# Fitting a nanobody to a Rothia carboxyltransferase subunit

How does a binder cover a surface where acidic side chains lie among hydrophobic ones? Burying nonpolar groups is favorable, but stripping water from a carboxylate has a cost. That is the problem posed by this site, a patch of strands and loops on the methylmalonyl-CoA carboxyltransferase 1.3S subunit from Rothia.

Target sequence: MPQNSNSPQHPNEHTLHSNQDDLGPTIVCAPFAGYLTLLVGQGEHVDAGQKLAIVEALKVETLVTARTHGRVGRITHTDGSYVTGGQLLLTIVPE

Starting nanobody, 119 residues: EVQLVESGGGVVQPGGSLRLSCAASGSIISEYTLYWYRQAAGIERELIATITRLGNAYYVDSVKGRFTISRDNSENTMYLQMNSLRAEDTGLYYCAARSYYRPDGPKYWGQGTLVTVSS

In silico complex, binder last:
């Protein structure tokens, strides 16, 4: 639910995964297919903006960053594995 | 198939610096994503830094700001500049390379170079 008397008027116009009141784990997914390099381990504390992983394709690479602070929960792929777009990589559990 | 040979390890006092080298032969390193790993006694080998095929460098948090990975494609060599060294940086440092063309392609490893940080 959007919360805000002070924010711009935005009644659910779109939702990232979390509807602004993300009280559960944050789900982190691969943005496209490629090779995964993990920069964090399970149980590691992370801050918002922290670099979590890199996904490398032939002509592009992208950095996957934490949207929220928390602790790395489940990591679903081994380092160096090939992942597909949208595939769950890891979760961030709120603390 | 690439061969990798690390050098530059040694004994250094806390707060000191070392530069590690990883000389490659048998293949051109610009076609690989390259890594530095380290292994402390009794602990699994851990990634500390990578420089991707496209040339971007990334670090785990424990070394960020203190270590710098780089490569010199004309010398076919990767480097790790390690500054502000701490006792917990002690370990065997490995370079590694991964071919980009296969999901299950092997990572190629050097034999390691020992870094000891002690006073």
């Amino acid at each position: 639910m959007p919360q805000n008397s002070n924010s711009p008027q935005h009644p659910n116009e779109h939702t990232l995964h979390s509807n602004q009141d993300d009280l559960g784990p944050t789900i982190v997914c691969a943005p496209f297919a490629g090779y995964l390099t993990l920069l964090v381990g399970q149980g590691e504390h992370v801050d918002a903006g922290q670099k979590l992983a890199i996904v490398e394709a032939l002509k592009v690479e992208t950095l996957v960053t934490a949207r929220t602070h928390g602790r790395v929960g489940r990591i679903t792929h081994t380092d160096g594995s090939y992942v597909t777009g949208g595939q769950l990589l890891l979760t961030i559990v709120p603390e | 198939e690439v061969q990798l040979v690390e050098s530059g390890g040694g004994v250094v006092q806390p707060g000191g610096s070392l530069r590690l080298s990883c000389a490659a032969s048998g293949s051109i390193i610009s076609e690989y994503t390259l890594y530095w790993y380290r292994q402390a006694a009794g602990i699994e080998r851990e990634l500390i830094a990578t420089i991707t095929r496209l040339g971007n460098a990334y670090y785990v948090d424990s070394v960020k700001g203190r270590f710098t990975i780089s490569r010199d494609n004309s010398e076919n060599t990767m480097y790790l500049q390690m500054n502000s060294l701490r006792a917990e940086d002690t370990g065997l440092y490995y370079c590694a390379a991964r071919s980009y063309y296969r999901p299950d392609g092997p990572k190629y490893w050097g034999q390691g170079t020992l870094v000891t940080v002690s006073s």

All structures and outcomes here are computed predictions about the binding interface, not measurements. Each mutant is made from the running best and compared with it. Numbering is sequential along each chain, without an antibody scheme, and residues belong to the binder unless labelled as the target's.

## 1. T33R+P103W

Is the T33R+P103W mutant worth pursuing? No, it is predicted to bind far worse than the start. Thr33 in CDR1 rests against target Glu56 and hydrogen-bonds to it, while Pro103 in CDR3 grazes target Tyr35 and Tyr82. The mutant cannot be placed reliably on the target. Both replacements add bulk, so crowding is plausible, but this pair cannot show which is responsible.

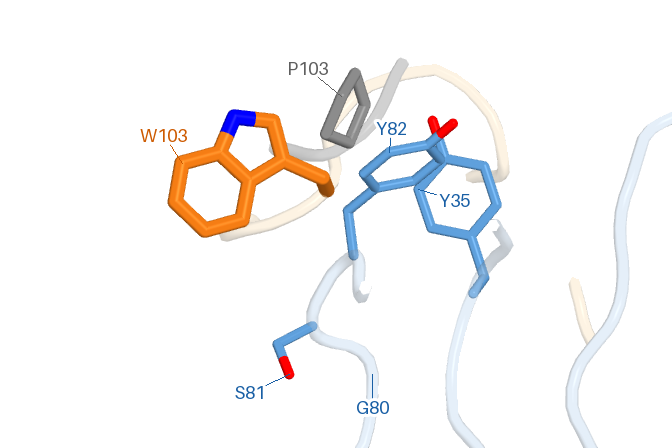
P103W, with the old side chain in gray, the new one in orange, and target Tyr35, Gly80, Ser81 and Tyr82 in blue. The close-ups each come from a single predicted structure, whose polar contacts are dashed; the discussion ignores those that don't recur across predictions.

## 2. P106I

Is P106I an upgrade over the running best? Yes, it is a predicted upgrade, and it is carried forward. Neither proline nor isoleucine holds a steady target contact at this CDR3 position, although Tyr100 gains a hydrogen bond to target Glu56. Removing proline's backbone constraint may let the loop settle differently, but the contacts do not establish a cause.

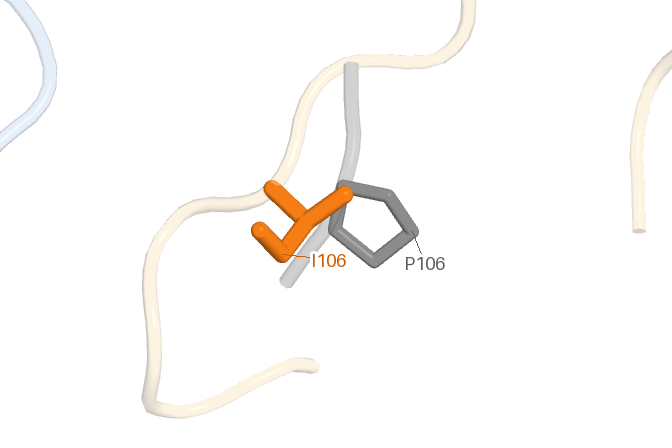
P106I, with no target residue near enough to draw.

## 3. Y35R

What does Y35R do to affinity? It reduces the predicted affinity. The binder's Tyr35, in CDR1, only brushes target Thr37 and Glu56. Arginine packs against target Thr37, hydrogen-bonds to it and forms a salt bridge with target Asp79. These gains do not explain the loss; perhaps they fail to repay the cost of desolvating and immobilizing a long, charged side chain.

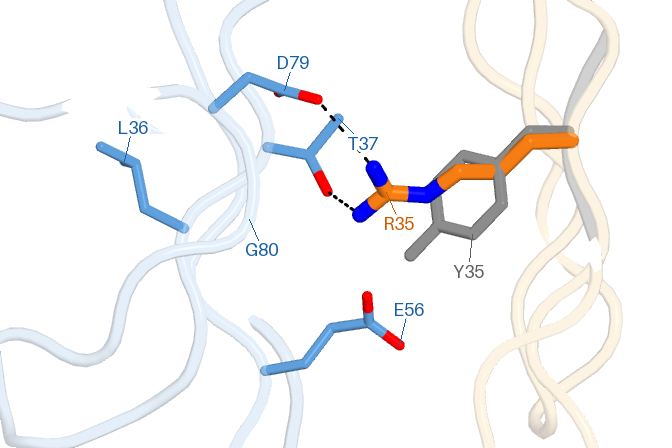
Y35R beside target Thr37, Glu56 and Asp79.

## 4. T33H

Is T33H worth pursuing? No, its modelled binding is far worse. Histidine keeps the hydrogen bond to target Glu56 but loses threonine's packing there. Thr52 also stops packing against that glutamate, and Arg98 trades a hydrogen bond to the backbone of target Gly80 for a salt bridge with target Glu56. The ring seems to force its neighbors to rearrange.

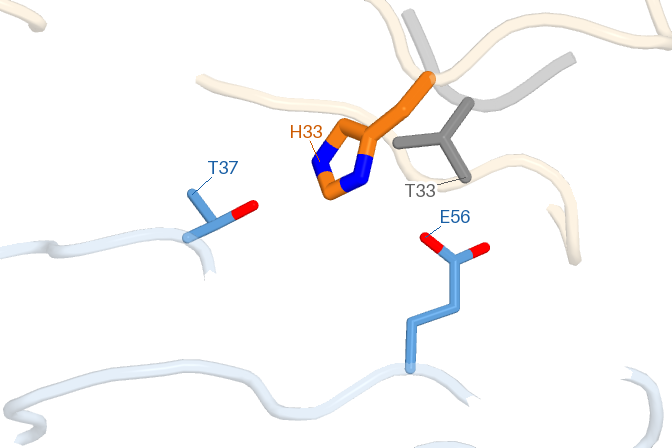
T33H beside target Thr37 and Glu56.

## 5. Y100F

Does Y100F improve on the running best? Yes, it is predicted to bind better, and it joins P106I. Tyr100 in CDR3 lies against target Tyr35, Glu56 and Leu58 and hydrogen-bonds to the glutamate. Phenylalanine gives up that bond, keeps the packing and extends it to target Ala57, while Pro103 loses a backbone hydrogen bond to target Tyr35. The fit of the ring apparently matters more here than the hydroxyl.

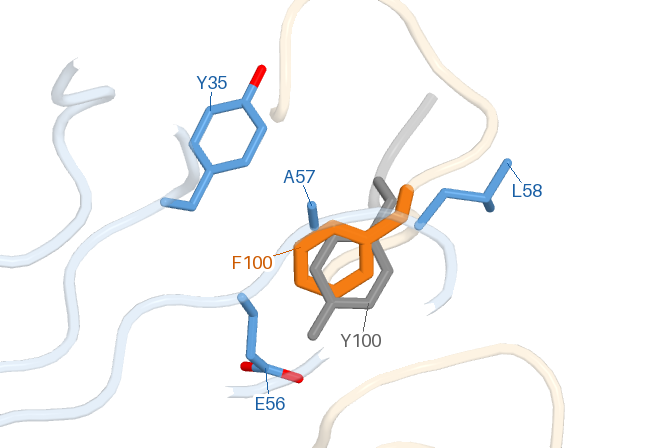
Y100F among target Tyr35, Glu56, Ala57 and Leu58.

## 6. T50D

What happens to affinity with T50D? It falls steeply in the prediction. Thr50 in CDR2 makes only glancing contact with target Thr37 and Ile54, and the aspartate mutant yields no trustworthy complex. A likely reason is that a carboxylate is poorly accommodated beside a hydrophobic residue on an already acidic surface.

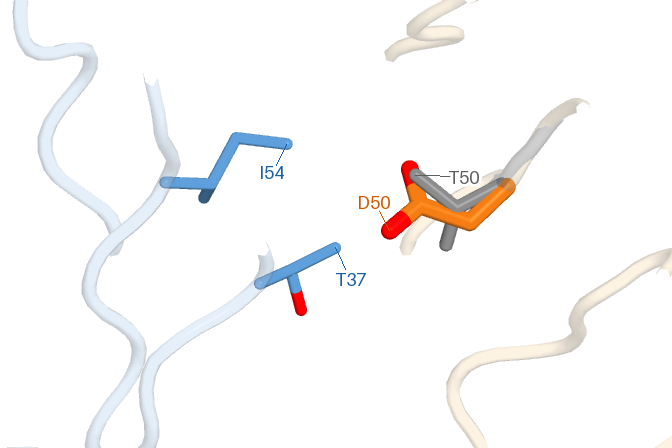
T50D laid onto the earlier design's pose, beside target Thr37 and Ile54.

## 7. T52N

Does T52N merit pursuing? No, it is expected to bind far worse. Thr52 in CDR2 nestles against target Glu56 and Glu61 and hydrogen-bonds to the latter. With asparagine, the binder's placement becomes uncertain. An amide can also donate hydrogen bonds, so the trouble may be its size and shape.

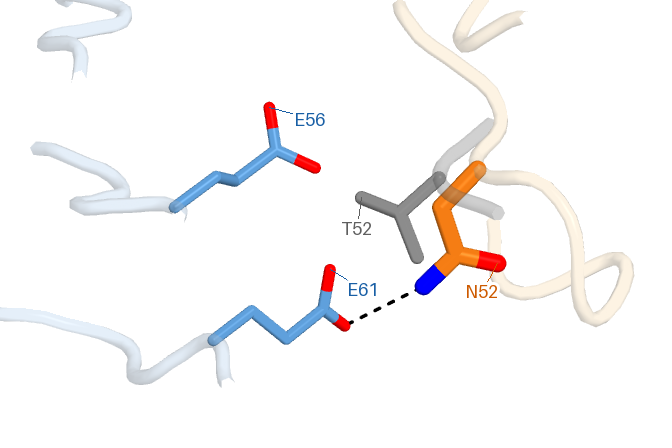
T52N near target Glu56 and Glu61.

## 8. T52S

Is T52S an upgrade? No, it is a large predicted downgrade. Serine preserves the hydrogen bond to target Glu61 but loses the packing against both glutamates. Thr33 also loses its packing on target Glu56, and new salt bridges from Arg53 and Arg98 to that residue do not rescue the mutant. Serine lacks only threonine's methyl group, which suggests that this methyl fills an important space.

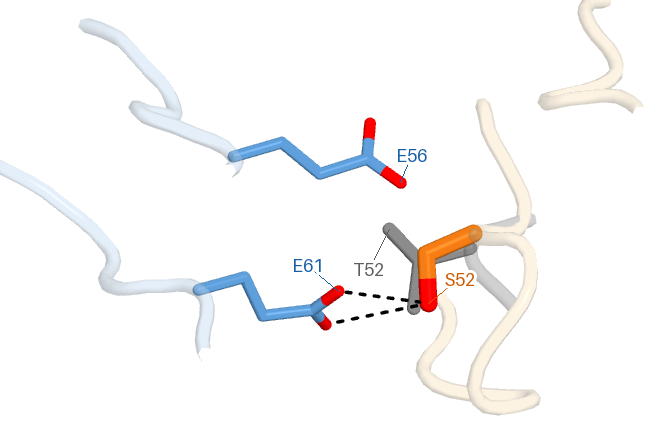
T52S near target Glu56 and Glu61.

## 9. Y58F

How does Y58F affect affinity? It lowers the computed affinity. Tyr58 in CDR2 covers target Leu39, Ile54 and Leu63 and hydrogen-bonds to target Glu61. Phenylalanine retains the hydrophobic contacts and adds target Lys51, but cannot make the hydrogen bond. Unlike the hydroxyl at binder position 100, this one appears to earn its place.

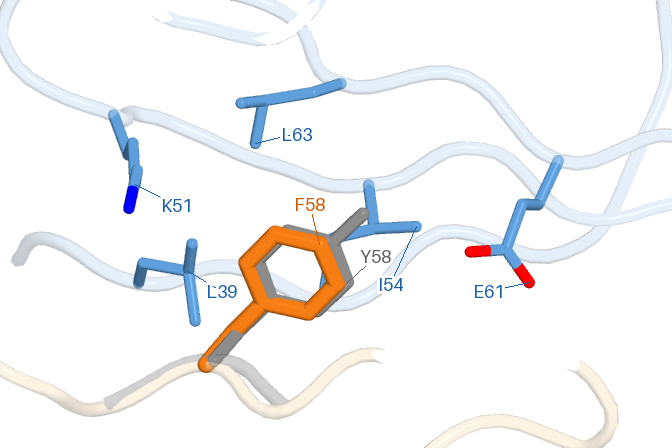
Y58F with target Leu39, Lys51, Ile54, Glu61 and Leu63.

## 10. L54H+G105L

Is L54H+G105L worth taking further? No, it is predicted to bind worse. Leu54 in CDR2 packs against target Glu61, whereas histidine merely skims target Leu58 through Glu61. In CDR3, Gly105 grazes target Tyr35, and leucine finds no steady partner. Arg53 also loses its packing on target Leu58. Looser CDR2 packing or the loss of glycine's flexibility could each account for the result.

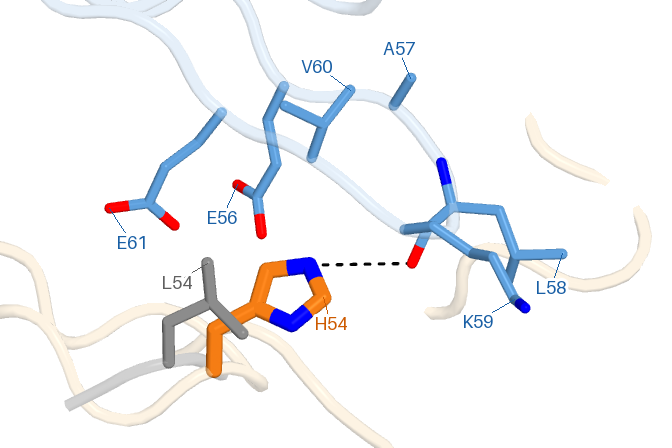
L54H alongside the target stretch from Glu56 to Glu61.

## 11. Y58I

Is Y58I a step up from the running best? No, predicted binding takes a large step down. Isoleucine still contacts target Leu39, Ile54 and Leu63 but loses the hydrogen bond to target Glu61. Phenylalanine loses the same bond at a smaller cost, so the broad aromatic ring probably contributes as well.

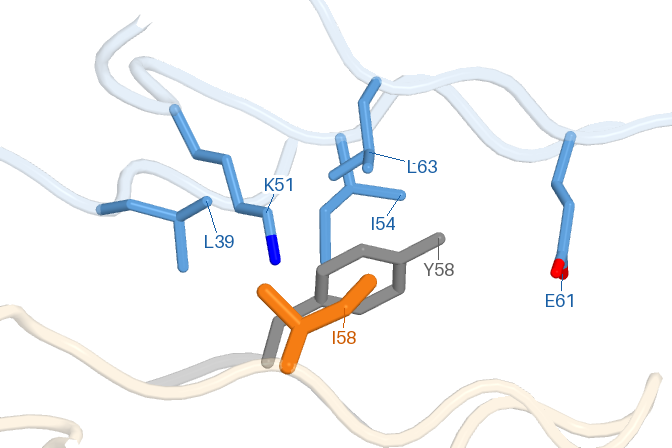
Y58I with target Leu39, Ile54, Glu61 and Leu63.

## 12. T52E

What does T52E do to affinity? It sharply reduces the predicted affinity. No dependable complex emerges to replace threonine's contacts with target Glu56 and Glu61. Glutamate would bring both extra length and a repelling charge to these acids. With asparagine and serine also faring badly, the position seems to need threonine's particular shape.

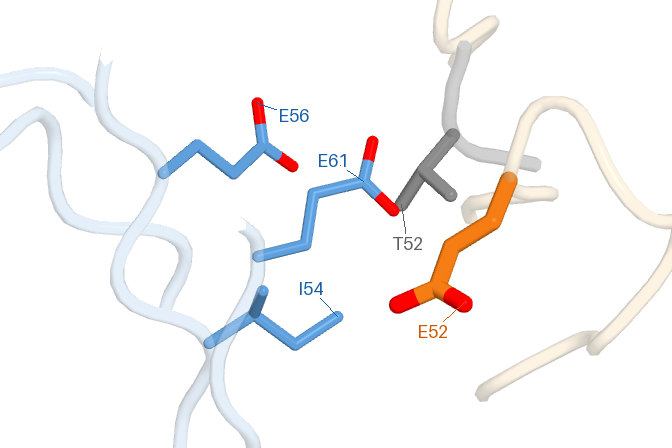
T52E near target Ile54, Glu56 and Glu61.

## 13. Y59W+R102D

Is Y59W+R102D worth pursuing? Yes, it is predicted to bind better, and both mutations enter the running best. Tyr59 in CDR2 lightly touches target Leu39, and tryptophan brushes target Lys51 too. In CDR3, Arg102 has no steady contact, while aspartate grazes target Tyr35.

The firmer changes lie elsewhere. Leu54 gains packing on target Val60, Tyr58 on target Glu61, and Asp61 on target Gln50. Arg98 loses its hydrogen bond to target Gly80, and Lys107 its salt bridge with target Asp79. The benefit may come from a resettling of the interface, and neither mutation can be credited alone.

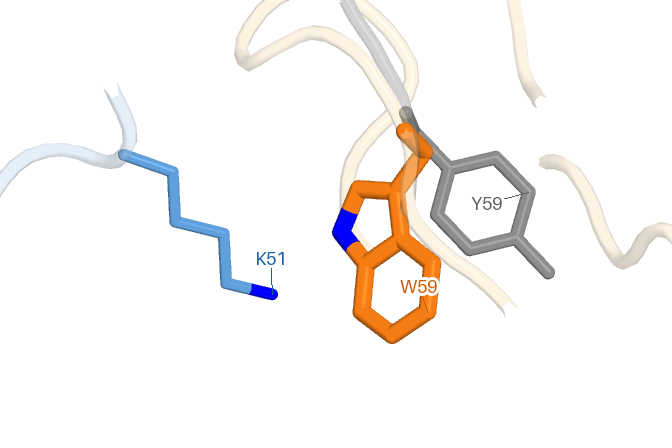
Y59W beside target Lys51.

## 14. T33R

Is T33R alone an upgrade? No, it is a severe downgrade in modelled binding. Arginine packs against target Glu56 but lacks threonine's hydrogen bond and forms no salt bridge there. Tyr37 loses its hydrogen bond to target Asp79, and Tyr58 its packing on target Leu39. Complementary charge apparently cannot make up for excess size.

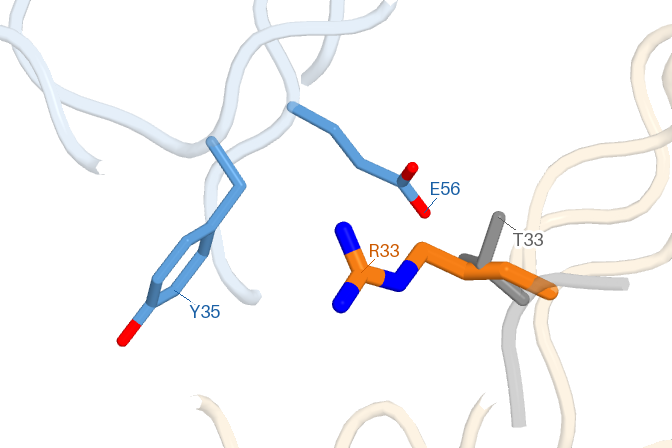
T33R beside target Tyr35 and Glu56.

## 15. N56R

How does affinity respond to N56R? It stays about the same in the prediction, so the running best stands. Asn56 in CDR2 packs against target Glu61 and hydrogen-bonds to it. Arginine keeps the packing and offers a salt bridge instead. Either polar partner seems adequate, with no evident reward for charge.

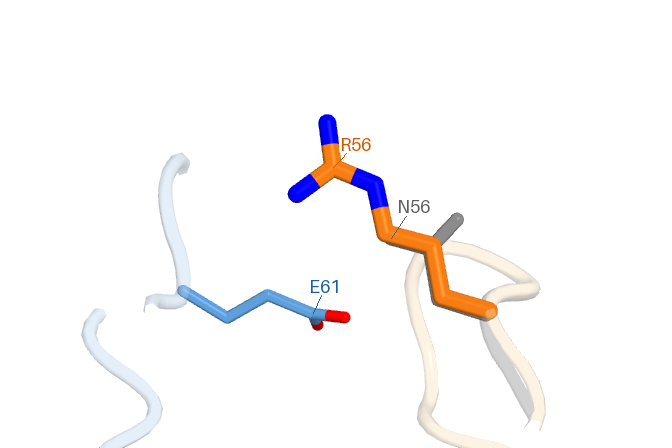
N56R beside target Glu61.

## 16. Y35Q+R53N

Does Y35Q+R53N deserve pursuing? No, its computed binding is far worse. Glutamine replaces the packing of binder Tyr35 against target Thr37 with a hydrogen bond. Arg53 in CDR2 lies against target Leu58 and hydrogen-bonds to its backbone; asparagine does neither, bonding through its own backbone to target Glu56. Asp61 and Ile106 also lose their packing on target Gln50 and Asp79, respectively. Lost packing is a plausible cause, but the mutations' effects cannot be separated.

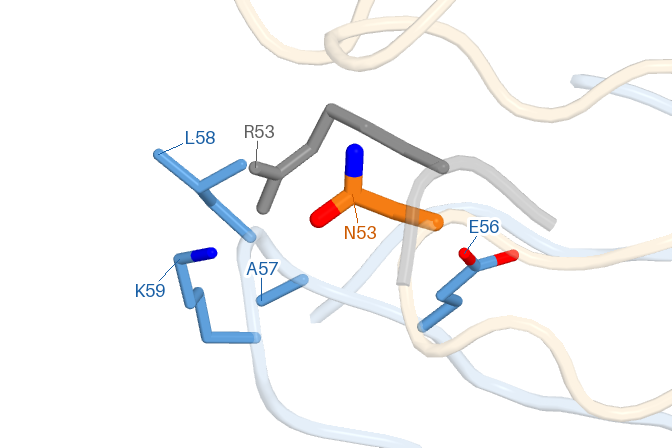
R53N with target Glu56, Ala57, Leu58 and Lys59.

## 17. Y101W

Is Y101W an upgrade over the running best? No, it is predicted to be a sideways move and is not kept. Tyrosine and tryptophan at this CDR3 position both rest on target Leu58, and the larger ring finds no further partner.

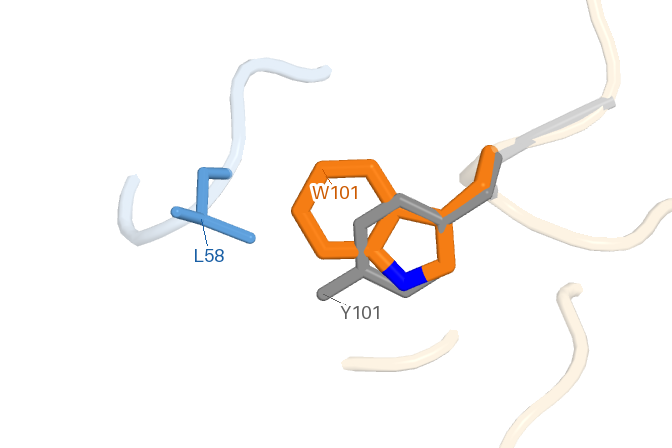
Y101W beside target Leu58.

## 18. Y101R

What does Y101R do to affinity? It leaves the predicted affinity about the same, and Tyr101 stays. Arginine gives up the packing on target Leu58 without gaining a lasting contact, which suggests that this position contributes little.

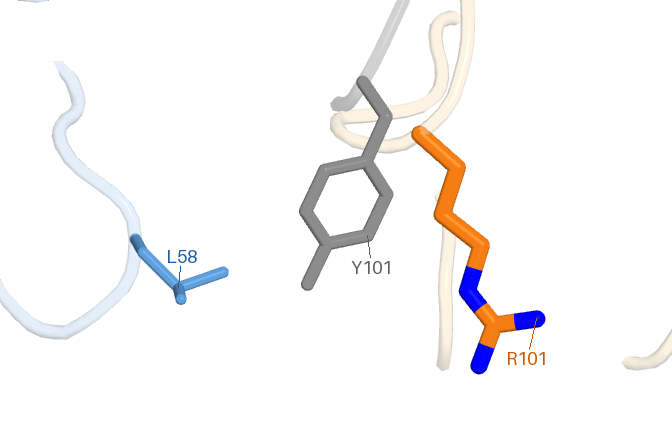
Y101R beside target Leu58.

## 19. T33H

Is T33H worth pursuing on the present running best? No, it is again predicted to bind far worse. As in mutant 4, histidine hydrogen-bonds to target Glu56 without threonine's packing. The same result in a different background points to a problem of local fit.

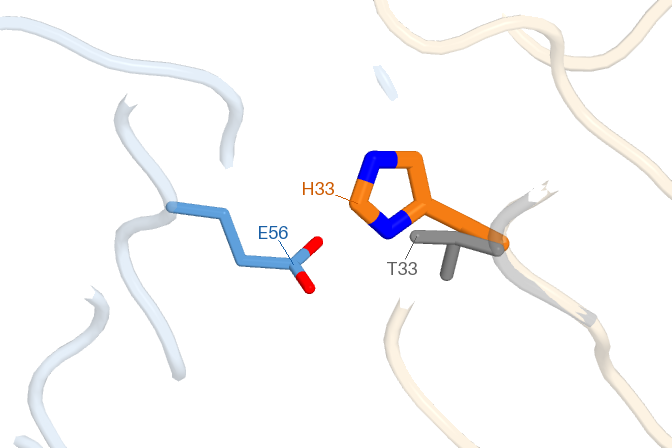
T33H beside target Glu56.

## What this target wants

The best design overall is mutant 13, which carries Y59W+Y100F+R102D+P106I. It is predicted to bind far better than the start, with a confidently modelled interface.

Final sequence: EVQLVESGGGVVQPGGSLRLSCAASGSIISEYTLYWYRQAAGIERELIATITRLGNAYWVDSVKGRFTISRDNSENTMYLQMNSLRAEDTGLYYCAARSFYDPDGIKYWGQGTLVTVSS

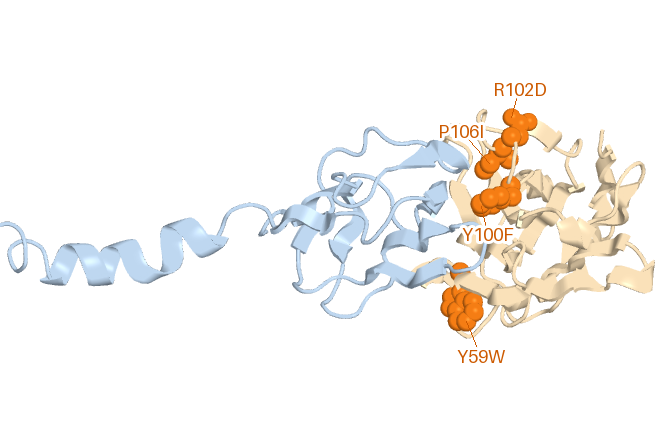
The final complex, with the target in pale blue, the binder in pale orange and the side chains that differ from the start as orange spheres.

The predictions favor closely fitting, neutral hydrogen-bond donors at the target's glutamates: Thr33 at target Glu56, and Thr52 and Tyr58 at target Glu61. The threonines combine a hydroxyl with compact packing, and the tyrosine also covers target Leu39, Ile54 and Leu63.

Around this core, they favor phenylalanine at position 100 against target Tyr35, Ala57 and Leu58, isoleucine over proline at 106, and Trp59 with Asp102 as a pair. Binder Tyr35 is best retained, as are Arg53 and Leu54, though the evidence for those two comes only from double mutants. Position 56 tolerates arginine, and 101 tolerates tryptophan or arginine.

The predictions argue against bulk at 33, acid at 50 or 52, even conservative changes to Thr52, and removing the hydroxyl or ring of Tyr58. On this acidic site, they favor preserving a close fit over adding a salt bridge.